# Mutating a minibinder against a Sphingobium glycosyltransferase 28 domain protein

The target is a glycosyltransferase 28 domain protein from Sphingobium.

Target sequence: MILVTVGTQLPFDRLIRAMDALAPSLGQPVFAQVGKGKFRPRNMEWQATLEASEFDRLLNRASLIVSHAGTGTILLAQNMRKPLVIMARRSSLGEHRNDHQVATAKQMAGRPGVHVAETVDDLAPAIAIASREEVEAAIPSQREQLKAAIREFVG

Starting binder: MKIIKKLRKKVKKLEKKLKNGDDDGALMIFFEILMVIEDEDIDIDELEEFLDDEGYKILKKIKKNPDEATIDDFVQLGLLVIKSIIKS

The two are predicted to dock like this:
Amino acid sequence: MILVTVGTQLPFDRLIRAMDALAPSLGQPVFAQVGKGKFRPRNMEWQATLEASEFDRLLNRASLIVSHAGTGTILLAQNMRKPLVIMARRSSLGEHRNDHQVATAKQMAGRPGVHVAETVDDLAPAIAIASREEVEAAIPSQREQLKAAIREFVG
Amino acid sequence: MKIIKKLRKKVKKLEKKLKNGDDDGALMIFFEILMVIEDEDIDIDELEEFLDDEGYKILKKIKKNPDEATIDDFVQLGLLVIKSIIKS
Repeated sequence: MILVTVGTQLPFDRLIRAMDALAPSLGQPVFAQVGKGKFRPRNMEWQATLEASEFDRLLNRASLIVSHAGTGTILLAQNMRKPLVIMARRSSLGEHRNDHQVATAKQMAGRPGVHVAETVDDLAPAIAIASREEVEAAIPSQREQLKAAIREFVG
Repeated sequence: MKIIKKLRKKVKKLEKKLKNGDDDGALMIFFEILMVIEDEDIDIDELEEFLDDEGYKILKKIKKNPDEATIDDFVQLGLLVIKSIIKS
């Protein structure tokens, strides 16, 4: 299944509408976390918010993730070796108060398993590429370094 | 302060994971903390008053030049938020 997530606090109806229109043609079930968006999907299952256990279950089942360009979401998908298609929120469209997600998407664009859709027309091609991809494991030393840093800051 | 209460709850869960030797689980909660900090279009000025000087510098960099903020900046901010919550 494809998991679509836009977080819980900001609308991202541009992405949700586009994924709803694509869902009948994607060849697998689509589930969307729509957050505070006003658009209600007609062609895919959705919820506004997900409990942590249900999010984890959907994330484990997902063959591909489509999301906003949030740093936490991107790092989580990479840690789980899930192919990822990201679209950045844009301040010019009232989606975010700044364009930080655009900068995040730019920084992540070269990473294994990460695909950037700059416009809604980019989504179908990006999903097609990502669906055929087997994501390489994150470099173990980078993951271990972050875990060690977390333990150091707690300790 | 709503963001600080949410972050305190997640840091308590992260501490419990570390105490139980579940470093993979702690890493997952760390990413959730980043999601809280980044995904909400909230006034992160609440974090400014909470953070130490190092955390304030990174937060100020992100706010002033969001187009130049790096993923490492957000990772460091997340670590410094955890530090501040534990020391508070």

All structures and binding effects described here are computed predictions, not measurements.

## Around the target's Thr71 and Phe153

The first mutant combines E38R and I82T and is expected to reduce affinity sharply. In the starting binder, Glu38 on helix 2 lies against the target's Gly70 and Thr71, hydrogen bonding to the Thr71 backbone and side chain and to His100. Arg38 gives up Gly70 and Thr71, bonding instead to the target's Thr104 and the backbone of His100. On binder helix 5, Ile82 only grazes the target's Val154, whereas Thr82 rests on Phe153. Replacing a hydrogen bond acceptor with a long, positive donor at position 38 is a plausible cause of the loss, though the two mutations are not tested apart. The starting design remains the parent, the best design so far and the basis of the next mutant.

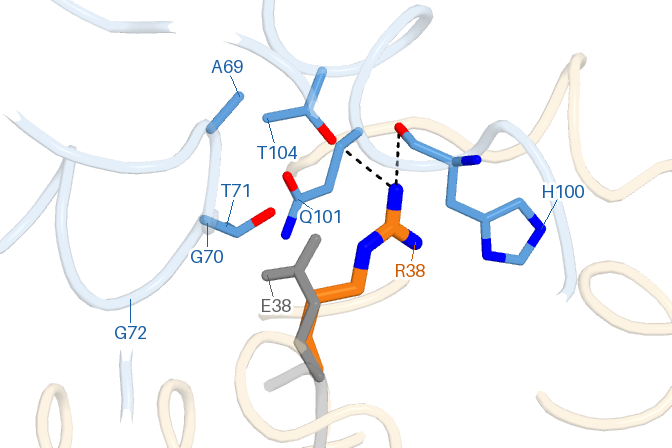
E38R, with the old side chain in gray, the new one in orange, and target residues including Gly70, Thr71, His100 and Thr104 in blue. These views use one predicted model apiece and draw its polar contacts as dashes; the description keeps to bonds found in a majority of the models.

A mutant carrying E38A, D39F, D67Y and A69V comes out far behind the parent in the prediction. Ala38 has no side-chain hydrogen bonding group and scarcely reaches the target's Thr71. Next to it, Phe39 makes only glancing contact, as Asp39 does. In a binder loop, Tyr67 gains packing against the target's Asp99, Val102 and Ala103, while Val69 keeps the backbone hydrogen bond to the target's Gln107. The added packing apparently cannot make up for the missing carboxylate at position 38, and the parent stands.

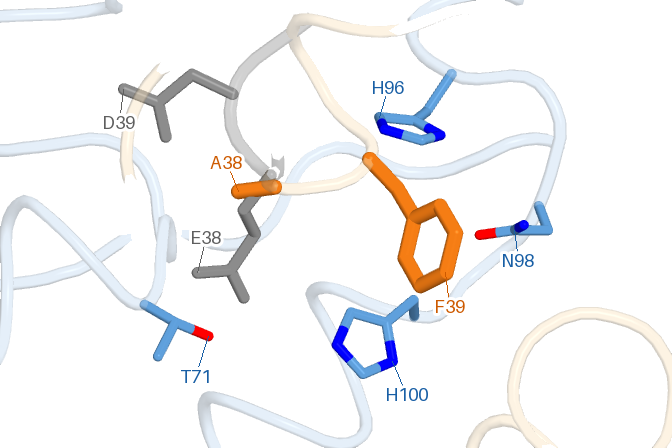
D39F and E38A near target residues Thr71, His96, Asn98 and His100, with the old binder superimposed on the new pose.

The pair K83R and I86V, both on helix 5, is expected to enhance affinity. Arg83 lies on the target's Phe153 just as the lysine does, and Val86 takes over the isoleucine's contact with the target's Val154. A flat guanidinium group can sit well against an aromatic ring, but the partners are unchanged and the contacts do not explain the gain. This mutant becomes the parent.

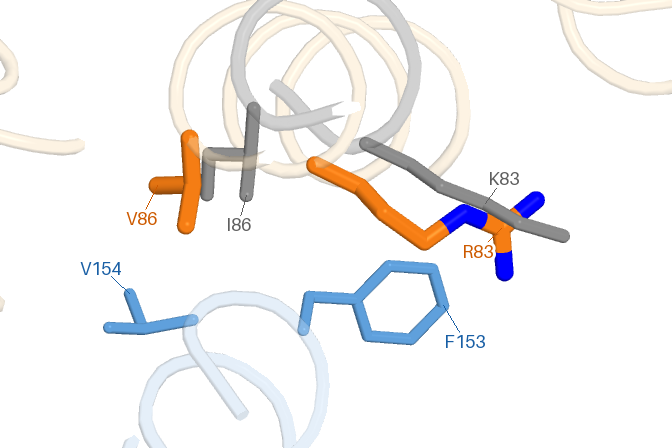
K83R and I86V beside the target's Phe153 and Val154.

Together, D23S, E38L, D41Y and L80K are predicted to be very damaging. Leu38 still touches the target's Thr71 but cannot reproduce the glutamate's hydrogen bonds to Thr71, Gly72 and His100. Ser23 replaces a salt bridge to the target's Arg151 with a hydrogen bond, and Tyr41 trades the target's Leu10 and a salt bridge to Arg97 for contact with His100. Lys80 largely loses the leucine's hold on the target's Phe153. Removing so many well-paired acidic groups probably matters, although no single mutation can be blamed. None is kept.

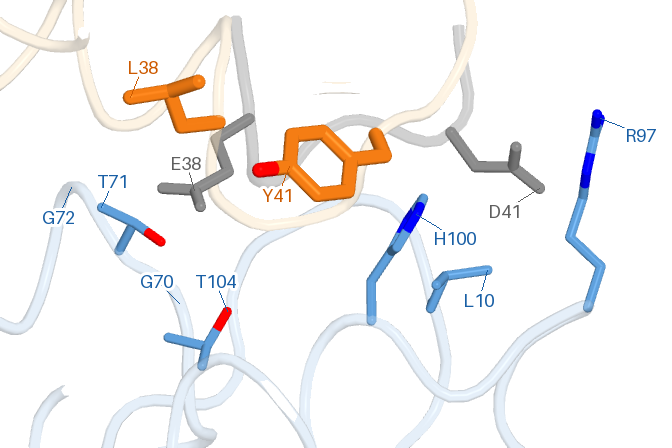
E38L and D41Y among target residues including Leu10, Thr71, Gly72, Arg97 and His100.

The combination of D24Q, E38M, P66Q and F74T is expected to hurt badly. Met38 finds no lasting partner on the target. The binder's Asp24 forms salt bridges with the target's Arg143 and Lys147, whereas Gln24 keeps only a hydrogen bond to Arg143. Gln66 touches the target's His100 without the proline's backbone hydrogen bond, and Thr74 meets the target's Thr71 where Phe74 meets His100. The parent is retained. Arginine, alanine, leucine and methionine at position 38 have each accompanied a large predicted loss. Other mutations are always present, but the pattern suggests that this polar site, with its accessible backbone, favors a carboxylate.

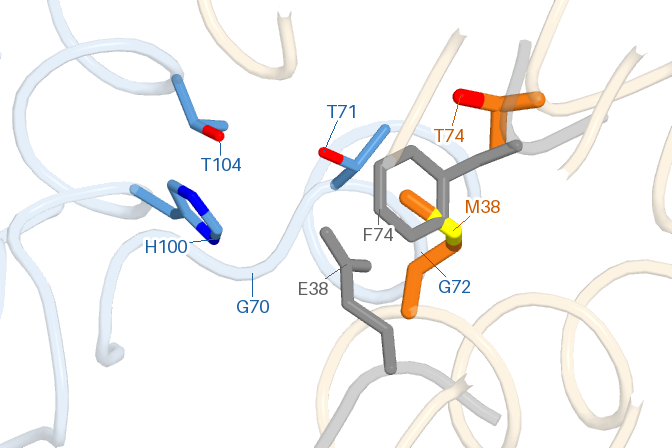
E38M and F74T with the target's Gly70, Thr71, Gly72, His100 and Thr104.

## The loops facing the target's Arg97 and Gln107

With E40Y, D41M, A69V and I71V, the next mutant comes out ahead in the prediction. Tyr40, at the end of helix 2, keeps the glutamate's contact with the target's Gln9 and adds a hydrogen bond to it. Val69 adds packing against the target's His100, and Val71, on helix 5, settles against the target's Leu75 as well as Thr71 and Met108. Both positions keep their backbone hydrogen bonds to the target's Gln107.

Some contacts disappear. Met41 has no stable partner, so the salt bridge to the target's Arg97 is gone, and the binder's Glu38 loses its bond to the side chain of the target's Thr71. Neither interaction therefore seems essential. The gain may come from the tyrosine or from a better fit of the valines, and all four mutations pass into the new parent.

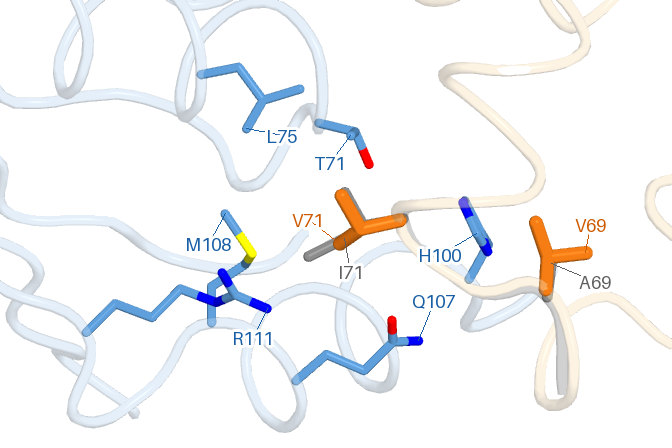
I71V and A69V near target residues including Thr71, Leu75, His100, Gln107 and Met108.

## The target helices bearing Arg151 and Leu76

Introducing L18D and I62N is expected to reduce affinity. Leu18, on binder helix 1, lies against the target's Arg151 and Val154 and hydrogen bonds to Arg151 through its backbone. Asp18 exchanges all of this for a salt bridge to the same arginine. On binder helix 4, Asn62 loses only a faint contact with the target's Asn98, which makes position 18 the likelier cause. A charged group is costly to strip of water, and the ion pair may not repay the lost nonpolar packing. Both mutations are dropped.

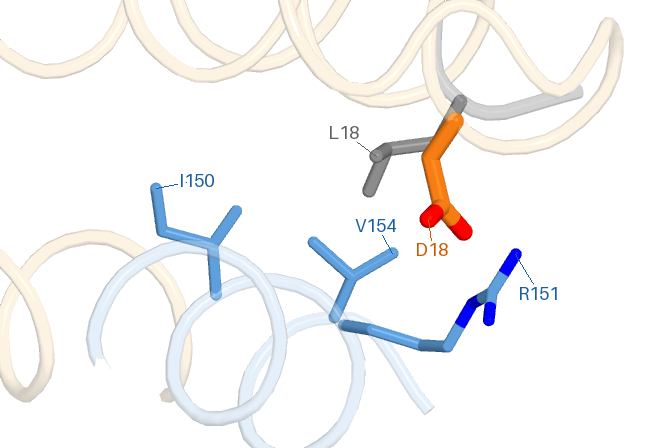
L18D beside the target's Ile150, Arg151 and Val154.

The mutant with F31L, E32Q, I62W and L80A falls behind the parent in the prediction. Phe31, on helix 2, spans the target's Leu75, Leu76, Asn79 and Leu146, but the smaller Leu31 no longer reaches Leu146. Ala80 likewise falls short of the target's Phe153. In return, Gln32 turns a like-charge approach to the target's Asp56 into a hydrogen bond, and Trp62 gains contact with the target's His96 and His100. The lost hydrophobic packing may outweigh these additions. The parent is unchanged.

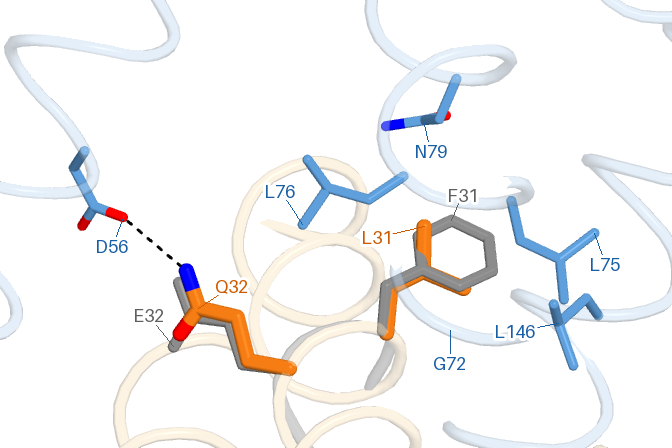
F31L and E32Q facing the target's Asp56, Gly72, Leu75, Leu76, Asn79 and Leu146.

## Along the target's His96 to Asp99 loop

Mutations I42D and F74W are together predicted to be advantageous. In the parent, Ile42 sits in the loop after helix 2 and only brushes the target's Leu10 and Arg97. Asp42 fits against both of these and His96, and it hydrogen bonds with Arg97 in ways that involve the backbones of both chains. A short polar side chain plausibly suits a target loop whose backbone groups are free to bond. On helix 5, Trp74 keeps the phenylalanine's contact with the target's Thr71 using a larger ring. The contacts change more at position 42, but either mutation could contribute, and both are carried forward.

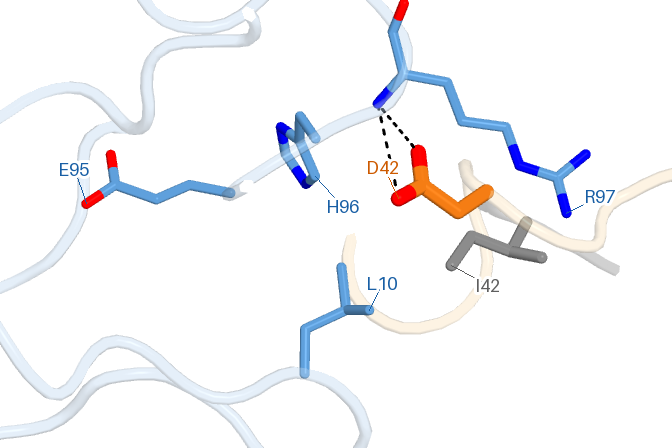
I42D with the target's Leu10, Glu95, His96 and Arg97.

A mutant bearing K63E and V69A comes out about level with this new parent. Position 63, on binder helix 4, hardly reaches the target's Asn98 with either charge. Position 69 bonds to the target's Gln107 through its backbone, which alanine supplies as well as valine does. Both side chains appear to matter little in this setting, so the parent keeps Lys63 and Val69.

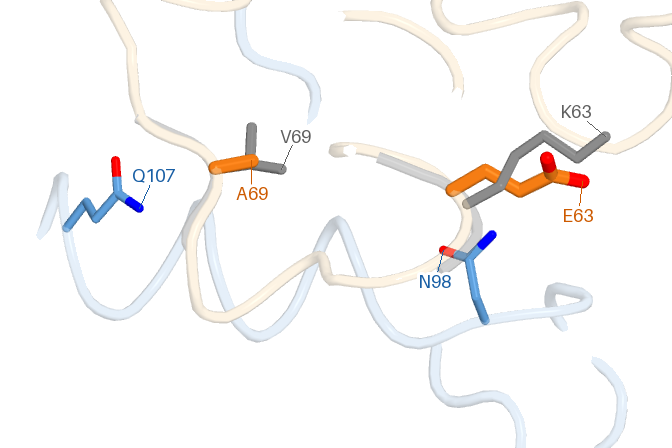
V69A and K63E near the target's Asn98 and Gln107.

The pairing of P66S with V75M is predicted to be tolerated, with no clear gain. Ser66 retains the proline's contact with the target's His100 but not with Asp99. On helix 5, Met75 reaches the target's Leu75 and Leu146, which the valine only skims. The changes may offset each other, or both may be minor. Neither is adopted.

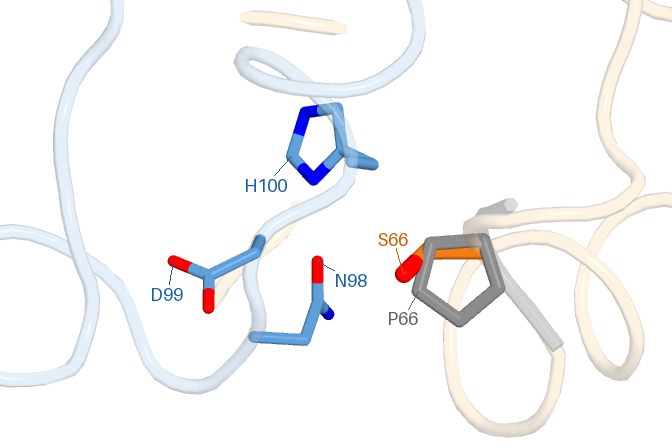
P66S alongside the target's Asn98, Asp99 and His100.

## The hydrophobic face and its rim

Shortening two side chains with M28T and V75A leaves predicted affinity essentially unchanged. Met28, on helix 2, rests on the target's Leu76 and Met80, whereas Thr28 makes only light contact with Leu76 and Asn79. Ala75 loses the valine's already marginal contacts. Alanine, valine and methionine at binder position 75 all appear in designs that fare alike, suggesting that this position, like 28, bears little of the load. The parent stays.

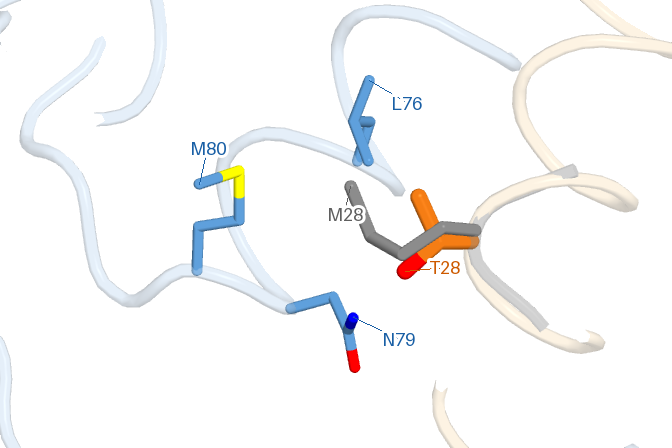
M28T next to the target's Leu76, Asn79 and Met80.

The mutant combining Y40N and L79D is expected to reduce affinity greatly. The binder's Leu79, on helix 5, sits in a nonpolar patch formed by the target's Ala149, Ile150 and Phe153, and Asp79 keeps only Phe153. Asn40 nearly loses touch with the target's Gln9, and the binder's Phe30 and Glu38 also lose some packing. Placing a charge against a hydrophobic surface is the likeliest cause, though removing the tyrosine may add to it. The mutant is set aside.

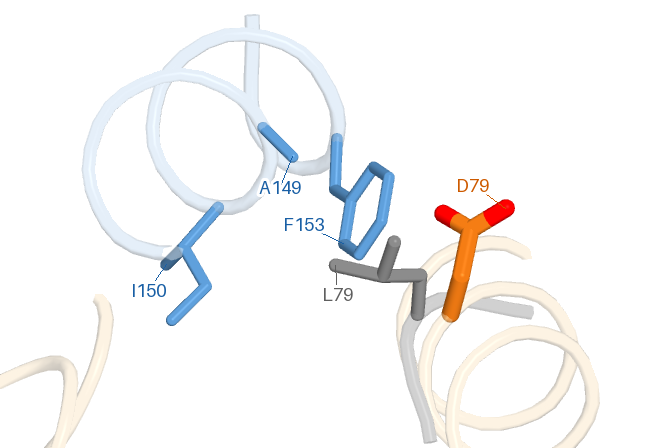
L79D against the target's Ala149, Ile150 and Phe153.

Making F31H and M41E is expected to hurt. His31 keeps the target's Leu75, Leu76 and Asn79 but misses Leu146, just as Leu31 does. Glu41 touches the target's His96 instead of His100, where Met41 lies in the current parent. Nearby, the binder's Asp42 gains a salt bridge to the target's Arg97, and Glu38 shifts its hydrogen bonds from the target's His100 and Gln101 to the backbone of Thr71 and Gly72. These rearrangements cloud the cause, but both replacements of Phe31 suggest that its reach to Leu146 matters. The parent is kept.

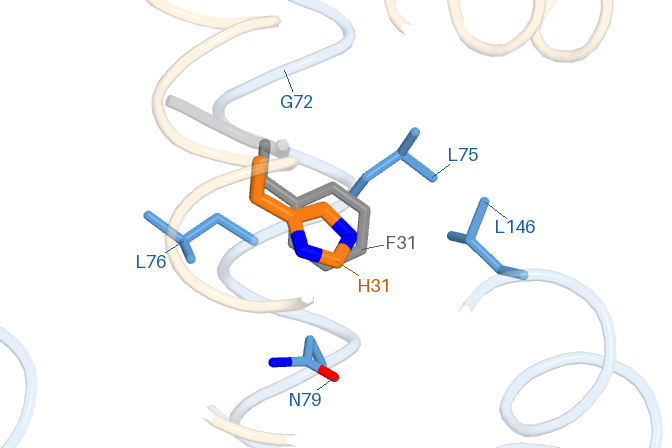
F31H among the target's Gly72, Leu75, Leu76, Asn79 and Leu146.

The mutations E32K and L80Y are together predicted to be neutral. Lys32 replaces the like-charge approach to the target's Asp56 with a salt bridge and also lies against the target's Leu76. Tyr80 makes fuller contact with the target's Phe153 than Leu80 does in this parent. These contacts look favorable and do not explain the lack of a gain. Neither mutation is carried forward.

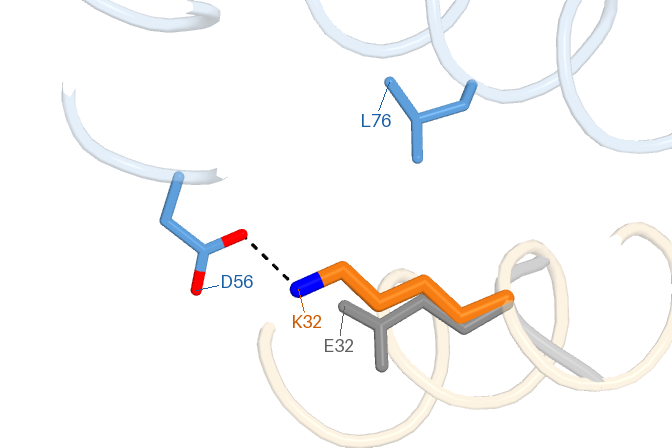
E32K with the target's Asp56 and Leu76.

## The whole interface

The best design overall carries E40Y, D41M, I42D, A69V, I71V, F74W, K83R and I86V. It comes out far ahead of the starting binder in the prediction, and its interface is modelled with confidence.

Final binder: MKIIKKLRKKVKKLEKKLKNGDDDGALMIFFEILMVIEDYMDDIDELEEFLDDEGYKILKKIKKNPDEVTVDDWVQLGLLVIRSIVKS

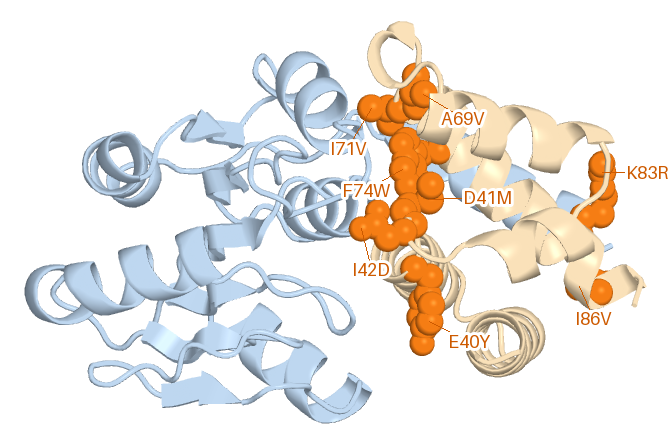
The whole final complex, with the target in pale blue, the binder in pale orange and the side chains that differ from the start as orange spheres.

The predictions favor a binder that joins a hydrophobic face to well-placed acidic groups, although each preference is inferred from mutations made in combination. The strongest case is for glutamate at binder position 38, which in the final model lies against the target's Gly70 and hydrogen bonds to His100 and Gln101. On the hydrophobic face, they favor phenylalanine at 31 to span the target's Leu75, Leu76 and Leu146, leucine at 79 to cover its Ala149, Ile150 and Phe153, and leucine at 18 against its Arg151 and Val154. The binder's Asp23 and Asp24 complement the target's basic Arg143, Lys147 and Arg151.

Around this core, the favored binder residues come in sets: Arg83 with Val86, Tyr40 with Met41, Val69 and Val71, and Asp42 with Trp74. Binder positions 28, 63, 69 and 75 appear permissive, and serine at 66, lysine at 32 and tyrosine at 80 are tolerated. The predictions argue against a positive or nonpolar residue at 38, a smaller side chain at 31, and aspartate at 18 or 79, even where giving up nonpolar packing buys a new salt bridge.